# Nanobody recognition of a viral terminase: an extended strand and a helical face

The target, a terminase sequence from a viral metagenome, posed a mixed chemical problem. Its extended N-terminal strand offered backbone groups needing hydrogen-bond partners, while its helices presented nonpolar leucines among charged arginines. One nanobody had to accommodate all of these.

Target sequence: MATDSYTYGLSREEGQRLLVYRRALSAARTLLPHSPATHEVTAALSLALLDLLNLRDERRRDESRHQEEEHVEAMREEASRG

Starting nanobody: QVQLQESGGGLVQAGGSLRLSCAASGSDYLDSLMGWYRQAPGKQRELLASIFFFEPEEYADSVKDRFTISRDNAKNTVYLQINSLKPEDTAVYYCNSLQLLGPFILIAYWGQGTQVTVSS

Computed backbone of the complex, before any changes:
Amino acid sequence: MATDSYTYGLSREEGQRLLVYRRALSAARTLLPHSPATHEVTAALSLALLDLLNLRDERRRDESRHQEEEHVEAMREEASRG
Amino acid sequence: QVQLQESGGGLVQAGGSLRLSCAASGSDYLDSLMGWYRQAPGKQRELLASIFFFEPEEYADSVKDRFTISRDNAKNTVYLQINSLKPEDTAVYYCNSLQLLGPFILIAYWGQGTQVTVSS
């Protein structure tokens, strides 16, 4: 039952944008915890996080596919020598 | 360090329902963006629903009429209720936790998945 984990570095621009949302959310939760404004900031942060995950996951999948294609080609070359 | 364990999958007839569970343990469960994904054979993994702390749920348009995400904070568990199931819902369903560790590190946790198979 192992949980897989993946760690991604964020660019300066990405990190700064998320920090703005995180600060806004912290203030909104404190002052107006159930308000429409708090819901809007939470949704914005959630979408930003999901977009970043999707971009990183696409890159990881592309790299894995490329490595598998190289492995399969190597196996085909070895077999053709036999 | 977060551990995620999905359960509740199985074989069900079309039109039926299942409730999937994702038990989370470790730090920062309440400050995590929790999500449910699925992946059918030969297809890309697809986001279905997400929920962040105390805020309203978000859904993919394709499932928002049939699927409901919820959480029980006392049990550190997120649920996905999947109703009016169709054979095309057959897939492995994965739980995900997405967290920021400081200002510049994003960490994603994925469970092992639970199989849902919908028969005609």

All structures and binding effects described here came from computation, not measurement. Numbering is sequential along each chain, without an antibody scheme. Each step made replacements in the template, the best nanobody so far, and was compared with it.

At the start, the binder's CDR3 and adjoining framework ran alongside the target strand, while CDR1 and CDR2 met the helices.

## The CDR3 strand and the CDR2 edge

In step 1, p.Glu55Gly + p.Pro56Ile + p.Ala108Ile was predicted to weaken binding greatly. In CDR2, Glu55 had grazed target His39 and Thr42, and Pro56 had rested on His39. CDR3's Ala108 had paired its backbone with target Tyr6. The variant had no reliable placement, so a loosened loop and a crowded strand were both only possibilities.

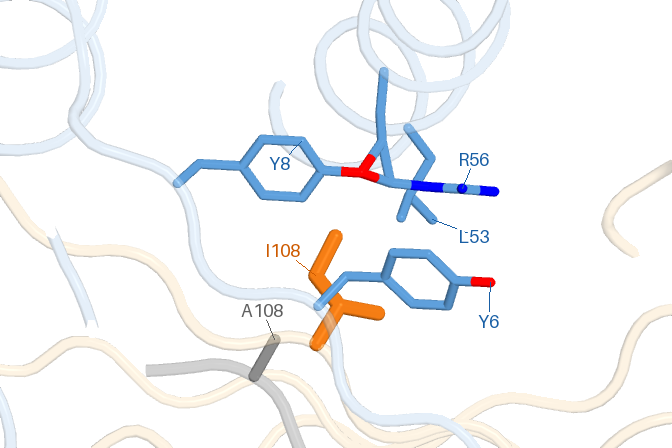
The p.Ala108Ile replacement near target Tyr6, Tyr8 and Leu53, with the old side chain gray, the new one orange and target residues blue. In every panel, a dashed line is a polar contact in that particular model; only those that persist from model to model count as bonds in the text.

Step 2, p.Phe52Lys + p.Leu100Glu + p.Pro103Tyr, made the nanobody far less likely to bind, by the model. Binder Phe52 had covered target Leu25, Thr42 and Leu45, and binder Leu100 had lain against target Leu18, Arg22 and Leu49. Pro103 had made only glancing contact. No dependable complex emerged, plausibly because charges are costly to bury against leucines.

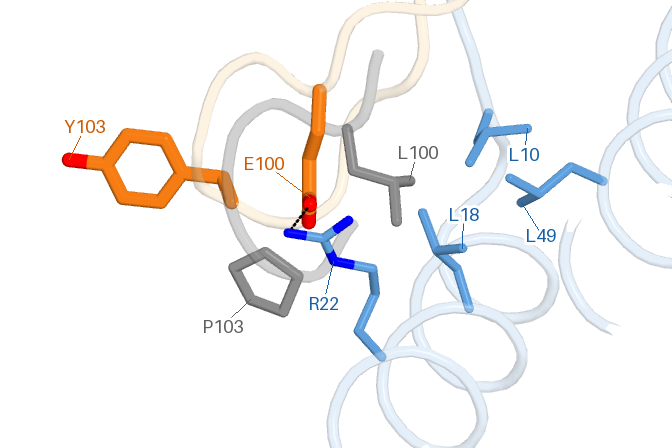
The p.Leu100Glu and p.Pro103Tyr replacements with target Leu10, Leu18, Arg22 and Leu49.

With p.Ile105Gly + p.Ala108Ile in step 3, the modelled interface deteriorated severely, leaving the binding position uncertain. Binder Ile105 had hardly touched the target, but isoleucine favors an extended backbone and glycine is flexible. Either that flexibility or extra bulk at 108 could have disturbed strand pairing.

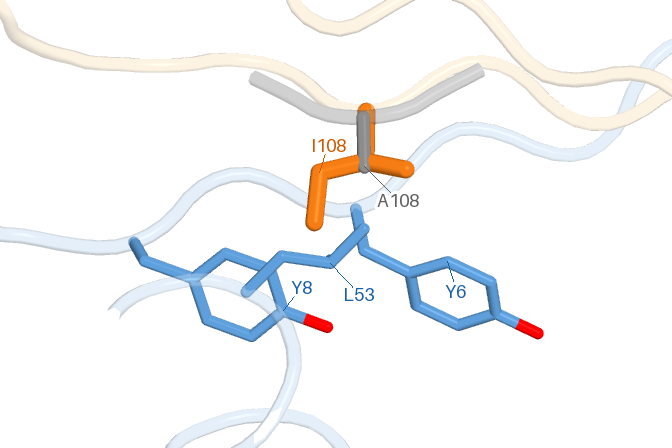
The p.Ala108Ile replacement, laid onto the template's pose, with target Tyr6, Tyr8 and Leu53.

## The CDR3 turn and the leucine face

Step 4 introduced p.Phe54Asn + p.Phe104Tyr, and predicted affinity was higher. Binder position 54 had no stable target contact before or after. Tyr104, like the phenylalanine, paired its backbone with target Leu10 and lay against Arg12 and Gly15. These unchanged contacts did not explain the gain, although both replacements added polarity, which may have suited partly exposed sites. This variant became the template.

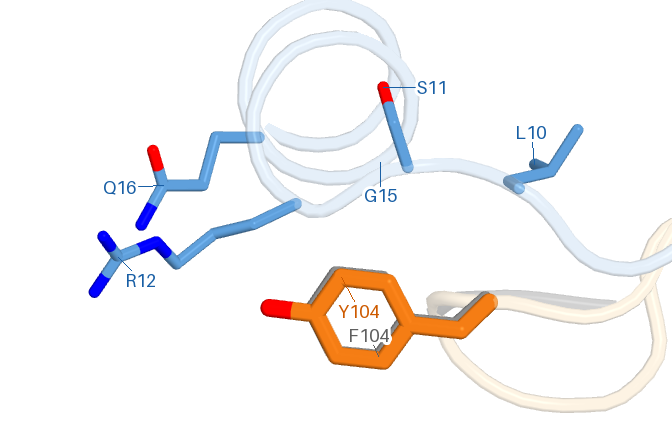
The p.Phe104Tyr replacement beside target Leu10, Arg12, Gly15 and Gln16.

The step 5 variant, p.Leu98Ile + p.Ala108Glu, was expected to be a much weaker binder. Binder Leu98 had nestled against target Leu49 and Leu53. Isoleucine branches closer to the backbone and might have fitted poorly, while glutamate added size and charge at the paired strand. Without a trustworthy complex, neither could be singled out.

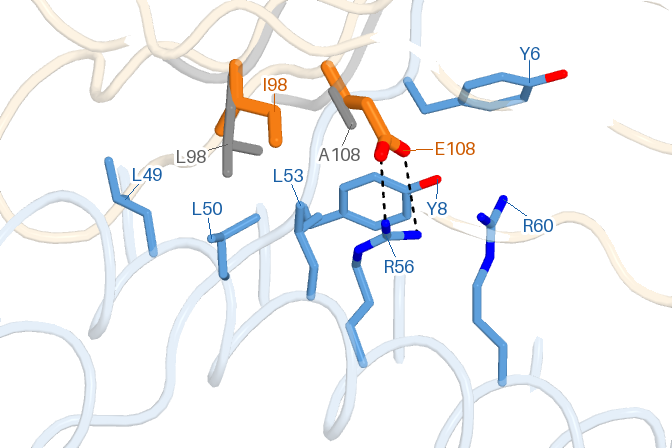
The p.Ala108Glu and p.Leu98Ile replacements among target Tyr6, Tyr8, Leu49 and Leu53.

The single replacement of step 6, p.Leu100Met, was predicted to strengthen binding. Methionine kept the contacts with target Arg22 and Leu49 and exchanged Leu18 for Leu45. Its unbranched, flexible chain probably settled better between the helices while remaining nonpolar. It was carried forward in the template.

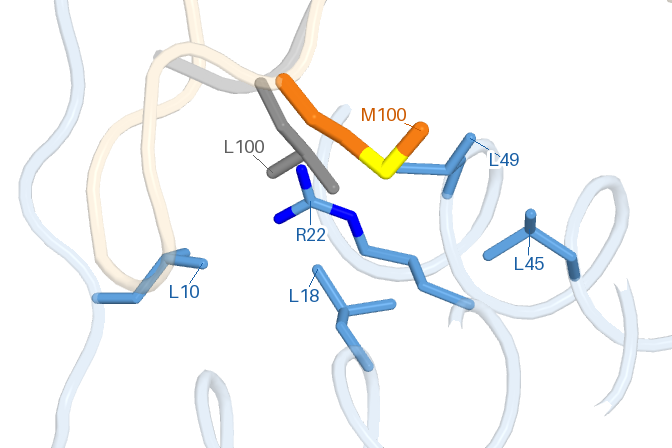
The p.Leu100Met replacement among target Leu18, Arg22, Leu45 and Leu49.

## CDR2 and the flanks of CDR3

In step 7, p.Glu55Lys gave a lower predicted affinity. In this template, binder Glu55 had touched and hydrogen-bonded to target His39, whereas lysine found no lasting partner. Binder Phe53 also lost target Leu25, and binder Glu57 lost target Ser46. Reversing the charge apparently removed a polar anchor and unsettled the surrounding loop.

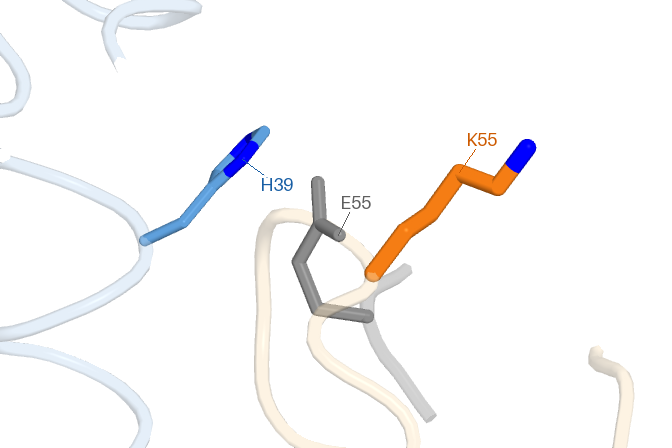
The p.Glu55Lys replacement near target His39.

After p.Leu98Phe + p.Gly102Asp + p.Tyr109Ser in step 8, the modelled interface deteriorated sharply and no credible arrangement remained. Phenylalanine enlarged the side chain facing target Leu49 and Leu53. Aspartate restricted the turn where Gly102's backbone had hydrogen-bonded to target Arg22, and serine removed the ring resting on target Thr3 and Ser5. Any of these could have contributed.

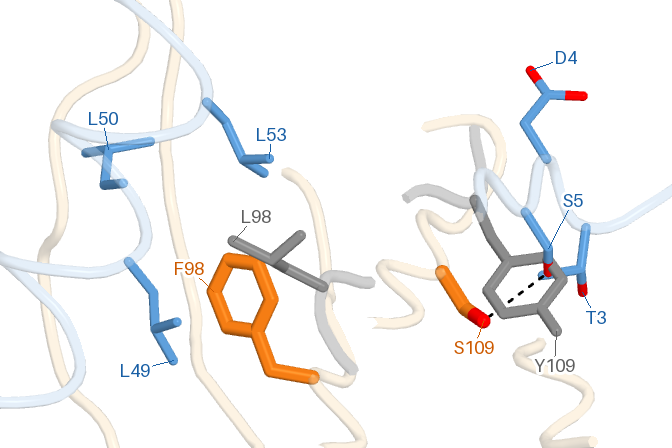
The p.Tyr109Ser and p.Leu98Phe replacements with target Thr3, Ser5, Leu49 and Leu53.

Step 9, p.Phe53Leu, left predicted affinity essentially unchanged. The smaller side chain still touched target Arg29 but no longer reached Leu25, suggesting that an aromatic ring was dispensable here. The template kept phenylalanine.

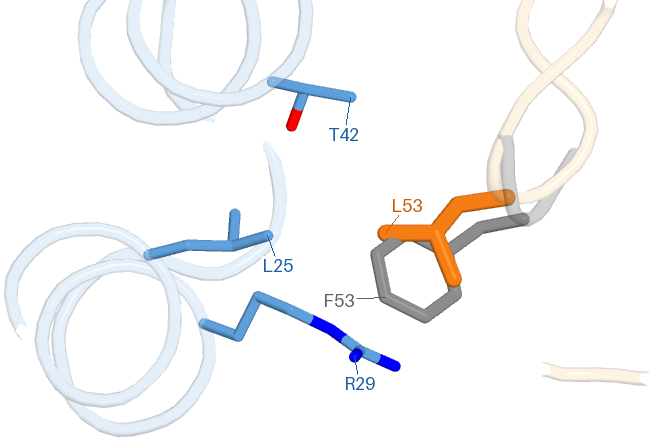
The p.Phe53Leu replacement beside target Leu25, Arg29 and Thr42.

By the model, p.Glu57Ala + p.Met100Pro in step 10 was much less likely to bind, and it had no well-defined pose. Binder Glu57 had leaned on target Ser46, and Met100 on target Arg22, Leu45 and Leu49. Both replacements shortened a contacting side chain, and proline may also have distorted the CDR3 backbone.

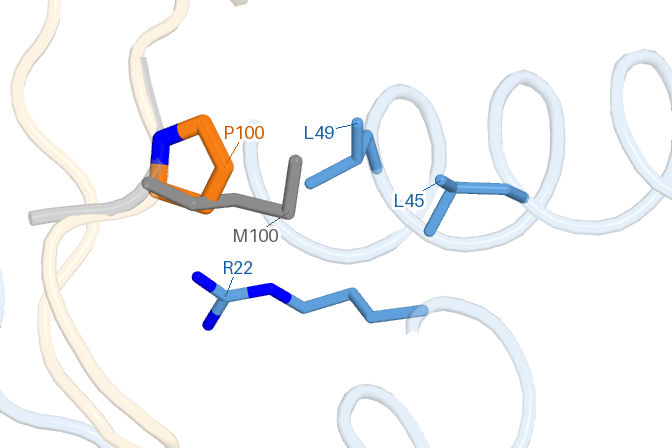
The p.Met100Pro replacement, overlaid on the template's pose, with target Arg22, Leu45 and Leu49.

## The surface around target Leu50

Step 11 combined p.Leu33Tyr + p.Ser50Asp + p.Tyr109Glu and was predicted to weaken binding substantially. CDR1's Leu33 had covered target Ser46, Leu49 and Leu50, while binder Ser50 had just brushed Leu50. The complex could not be placed reliably. A bulky ring and a carboxylate may have suited this leucine patch poorly, and the binder also lost the ring that had met target Thr3 and Ser5.

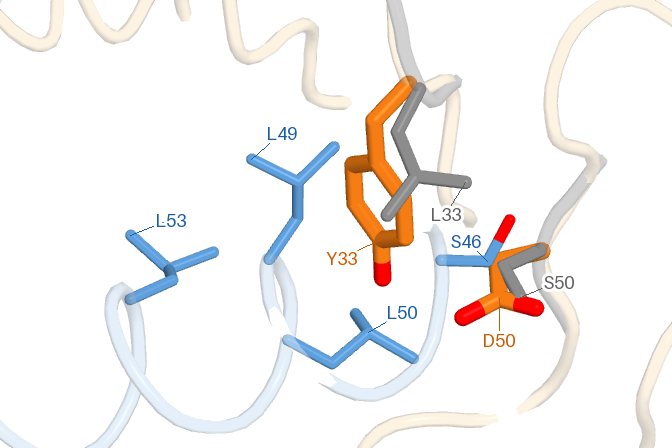
The p.Leu33Tyr and p.Ser50Asp replacements, superimposed on the template's pose, near target Ser46, Leu49 and Leu50.

In step 12, p.Ser50Trp + p.Glu55Asn yielded what was expected to be a weaker binder. Tryptophan made fuller contact with target Leu50. Asparagine touched target His39 and Thr42 but lacked glutamate's hydrogen bond. Elsewhere, binder Asp31 gained a salt bridge to target Arg29 and Pro56 met His39, while binder Phe53 and Glu57 lost their contacts with target Leu25 and Ser46. Losing the acid at 55 was a plausible cost, as in step 7.

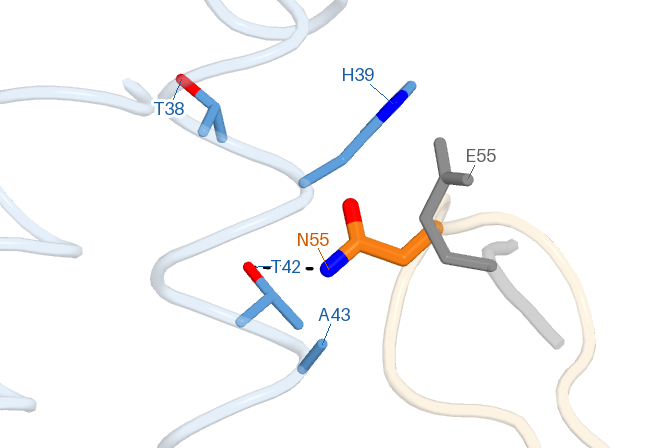
The p.Glu55Asn replacement among target Thr38, His39, Thr42 and Ala43.

## Where the strand meets the helices

Predicted affinity was far lower for step 13, p.Leu106Val + p.Tyr109Phe, which gave no convincing complex. Binder Leu106 had paired its backbone with target Tyr8 while its side chain touched Leu10, Leu49 and Leu52. Valine may have been too short for that space, but the hydroxyl lost from binder Tyr109, beside target Thr3 and Ser5, could also have mattered.

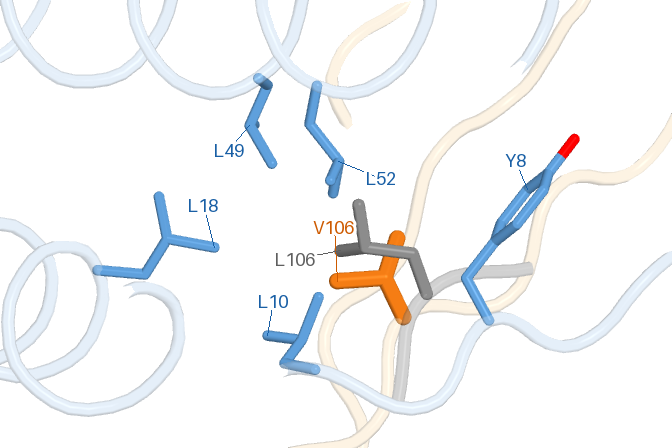
The p.Leu106Val replacement with target Tyr8, Leu10, Leu49 and Leu52.

With p.Ser50Trp + p.Pro103Val + p.Leu106Ile in step 14, the modelled interface improved. Trp50 lay on target Leu50, and Val103 added target Gly15 to proline's contact with Leu19. Ile106 preserved the backbone pairing and packed against target Tyr8, Leu10 and Leu52, giving up Leu49.

CDR2 also shifted: Phe52 gained target Leu25, Pro56 met His39, and Glu55 touched Thr42 but lost its His39 hydrogen bond. Binder Phe53 and Glu57 again lost target Leu25 and Ser46. Better nonpolar fit was a reasonable explanation, though no replacement was isolated. All three entered the template.

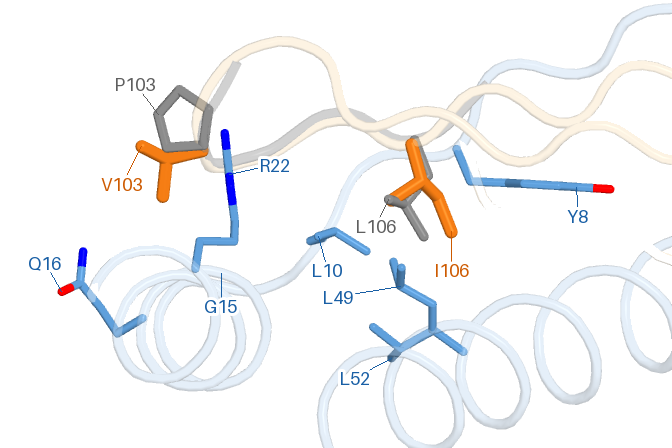
The p.Leu106Ile and p.Pro103Val replacements near target Tyr8, Leu10, Gly15 and Leu52.

## CDR1 and the rim at target Arg29

Step 15, p.Asp28His + p.Leu33Ile + p.Glu55Asn, was less likely to bind, by the model. Binder position 28 stayed clear of the target, and Ile33 kept leucine's partners. Glu55 had formed a salt bridge with target Arg29 in this template, which asparagine traded for a hydrogen bond to Thr42 and contact with His39. Binder Leu98 and Ala108 gained target Leu50 and Leu53, respectively, while Phe52 lost target Leu25. The added contacts seemingly failed to offset the missing charge.

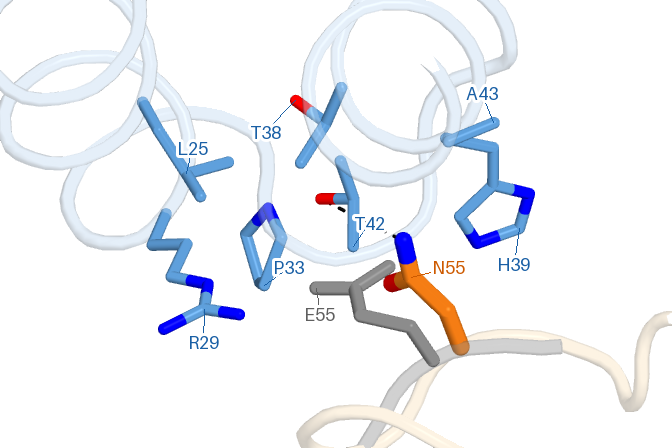
The p.Glu55Asn replacement with target Leu25, Arg29, His39 and Thr42.

In step 16, p.Asp31Leu + p.Glu58Lys + p.Ile107Leu was predicted to weaken binding. Binder Asp31's salt bridge with target Arg29 disappeared, and position 58 lost its faint contact with target Ala43. Leu107 settled against target Thr7, and binder Glu55 regained its hydrogen bond to His39. The lost ion pair was a likely contributor, though it was not tested alone.

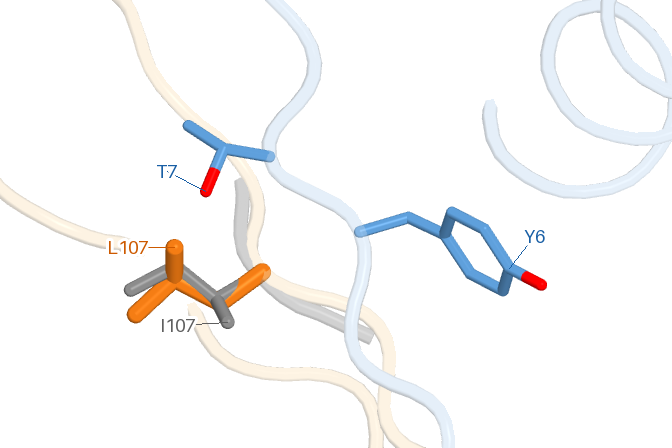
The p.Ile107Leu replacement beside target Tyr6 and Thr7.

For p.Leu30Glu + p.Leu33Ile + p.Gln99Tyr in step 17, predicted affinity stayed about level. Binder Glu30 only grazed target Arg29, and position 99 remained out of contact. Ile33 retained target Ser46, Leu49 and Leu50, and binder Leu98 also reached Leu50. Isoleucine thus appeared tolerable at 33, but the template was unchanged.

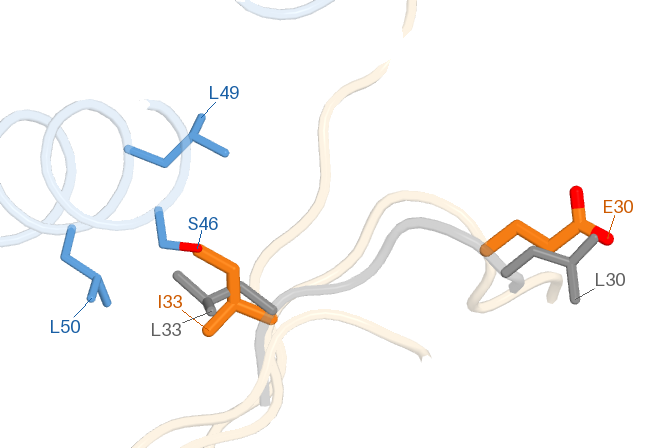
The p.Leu33Ile and p.Leu30Glu replacements, shown with target Ser46, Leu49 and Leu50.

## The inward face of CDR3

Step 18, p.Met100Asp + p.Ile106Leu + p.Ala108Lys, was expected to be a far weaker binder and had no reliable pose. Leucine at 106 had served in earlier templates, so suspicion fell on the charges. Aspartate replaced the methionine touching target Arg22, Leu45 and Leu49, and lysine added bulk where the binder paired with target Tyr6.

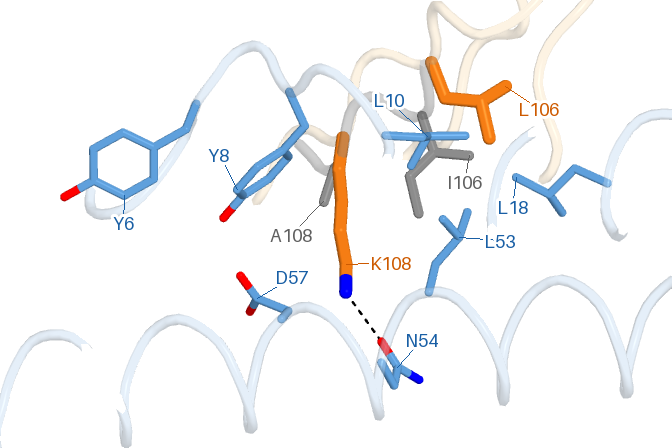
The p.Ile106Leu and p.Ala108Lys replacements among target Tyr6, Tyr8, Leu10 and Leu53.

## The whole interface

The best design was the step 14 template, carrying p.Ser50Trp + p.Phe54Asn + p.Leu100Met + p.Pro103Val + p.Phe104Tyr + p.Leu106Ile. It was expected to be a much stronger binder than the starting nanobody, although confidence in its modelled interface was moderate.

Final nanobody: QVQLQESGGGLVQAGGSLRLSCAASGSDYLDSLMGWYRQAPGKQRELLAWIFFNEPEEYADSVKDRFTISRDNAKNTVYLQINSLKPEDTAVYYCNSLQMLGVYIIIAYWGQGTQVTVSS

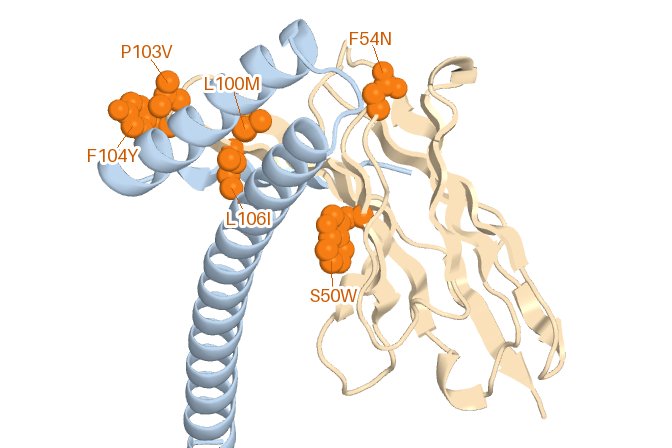
The final complex, with the target pale blue, the binder pale orange and side chains differing from the start as orange spheres.

The predictions favored a binder strand pairing Tyr104, Ile106, Ala108 and Trp110 with target Leu10, Tyr8, Tyr6 and Asp4, respectively. In the final model, Tyr104 also hydrogen-bonded to target Gln16. Small alanine at 108 and tyrosine at 109 looked worth preserving: every variant altering either fared far worse, though always alongside other replacements.

Against the target's leucines, the models favored fitted nonpolar side chains at binder positions 33, 50, 52, 98, 100 and 106, with methionine at 100 the only gain shown in isolation. At the rim, they favored acidic Asp31 and Glu55 facing target Arg29, with His39 an alternative partner for Glu55. The changes to avoid, on this computed evidence, were charges facing the leucine patches, bulk at 108, glycine or proline introduced along the CDR3 strands, and loss of the rim's acids.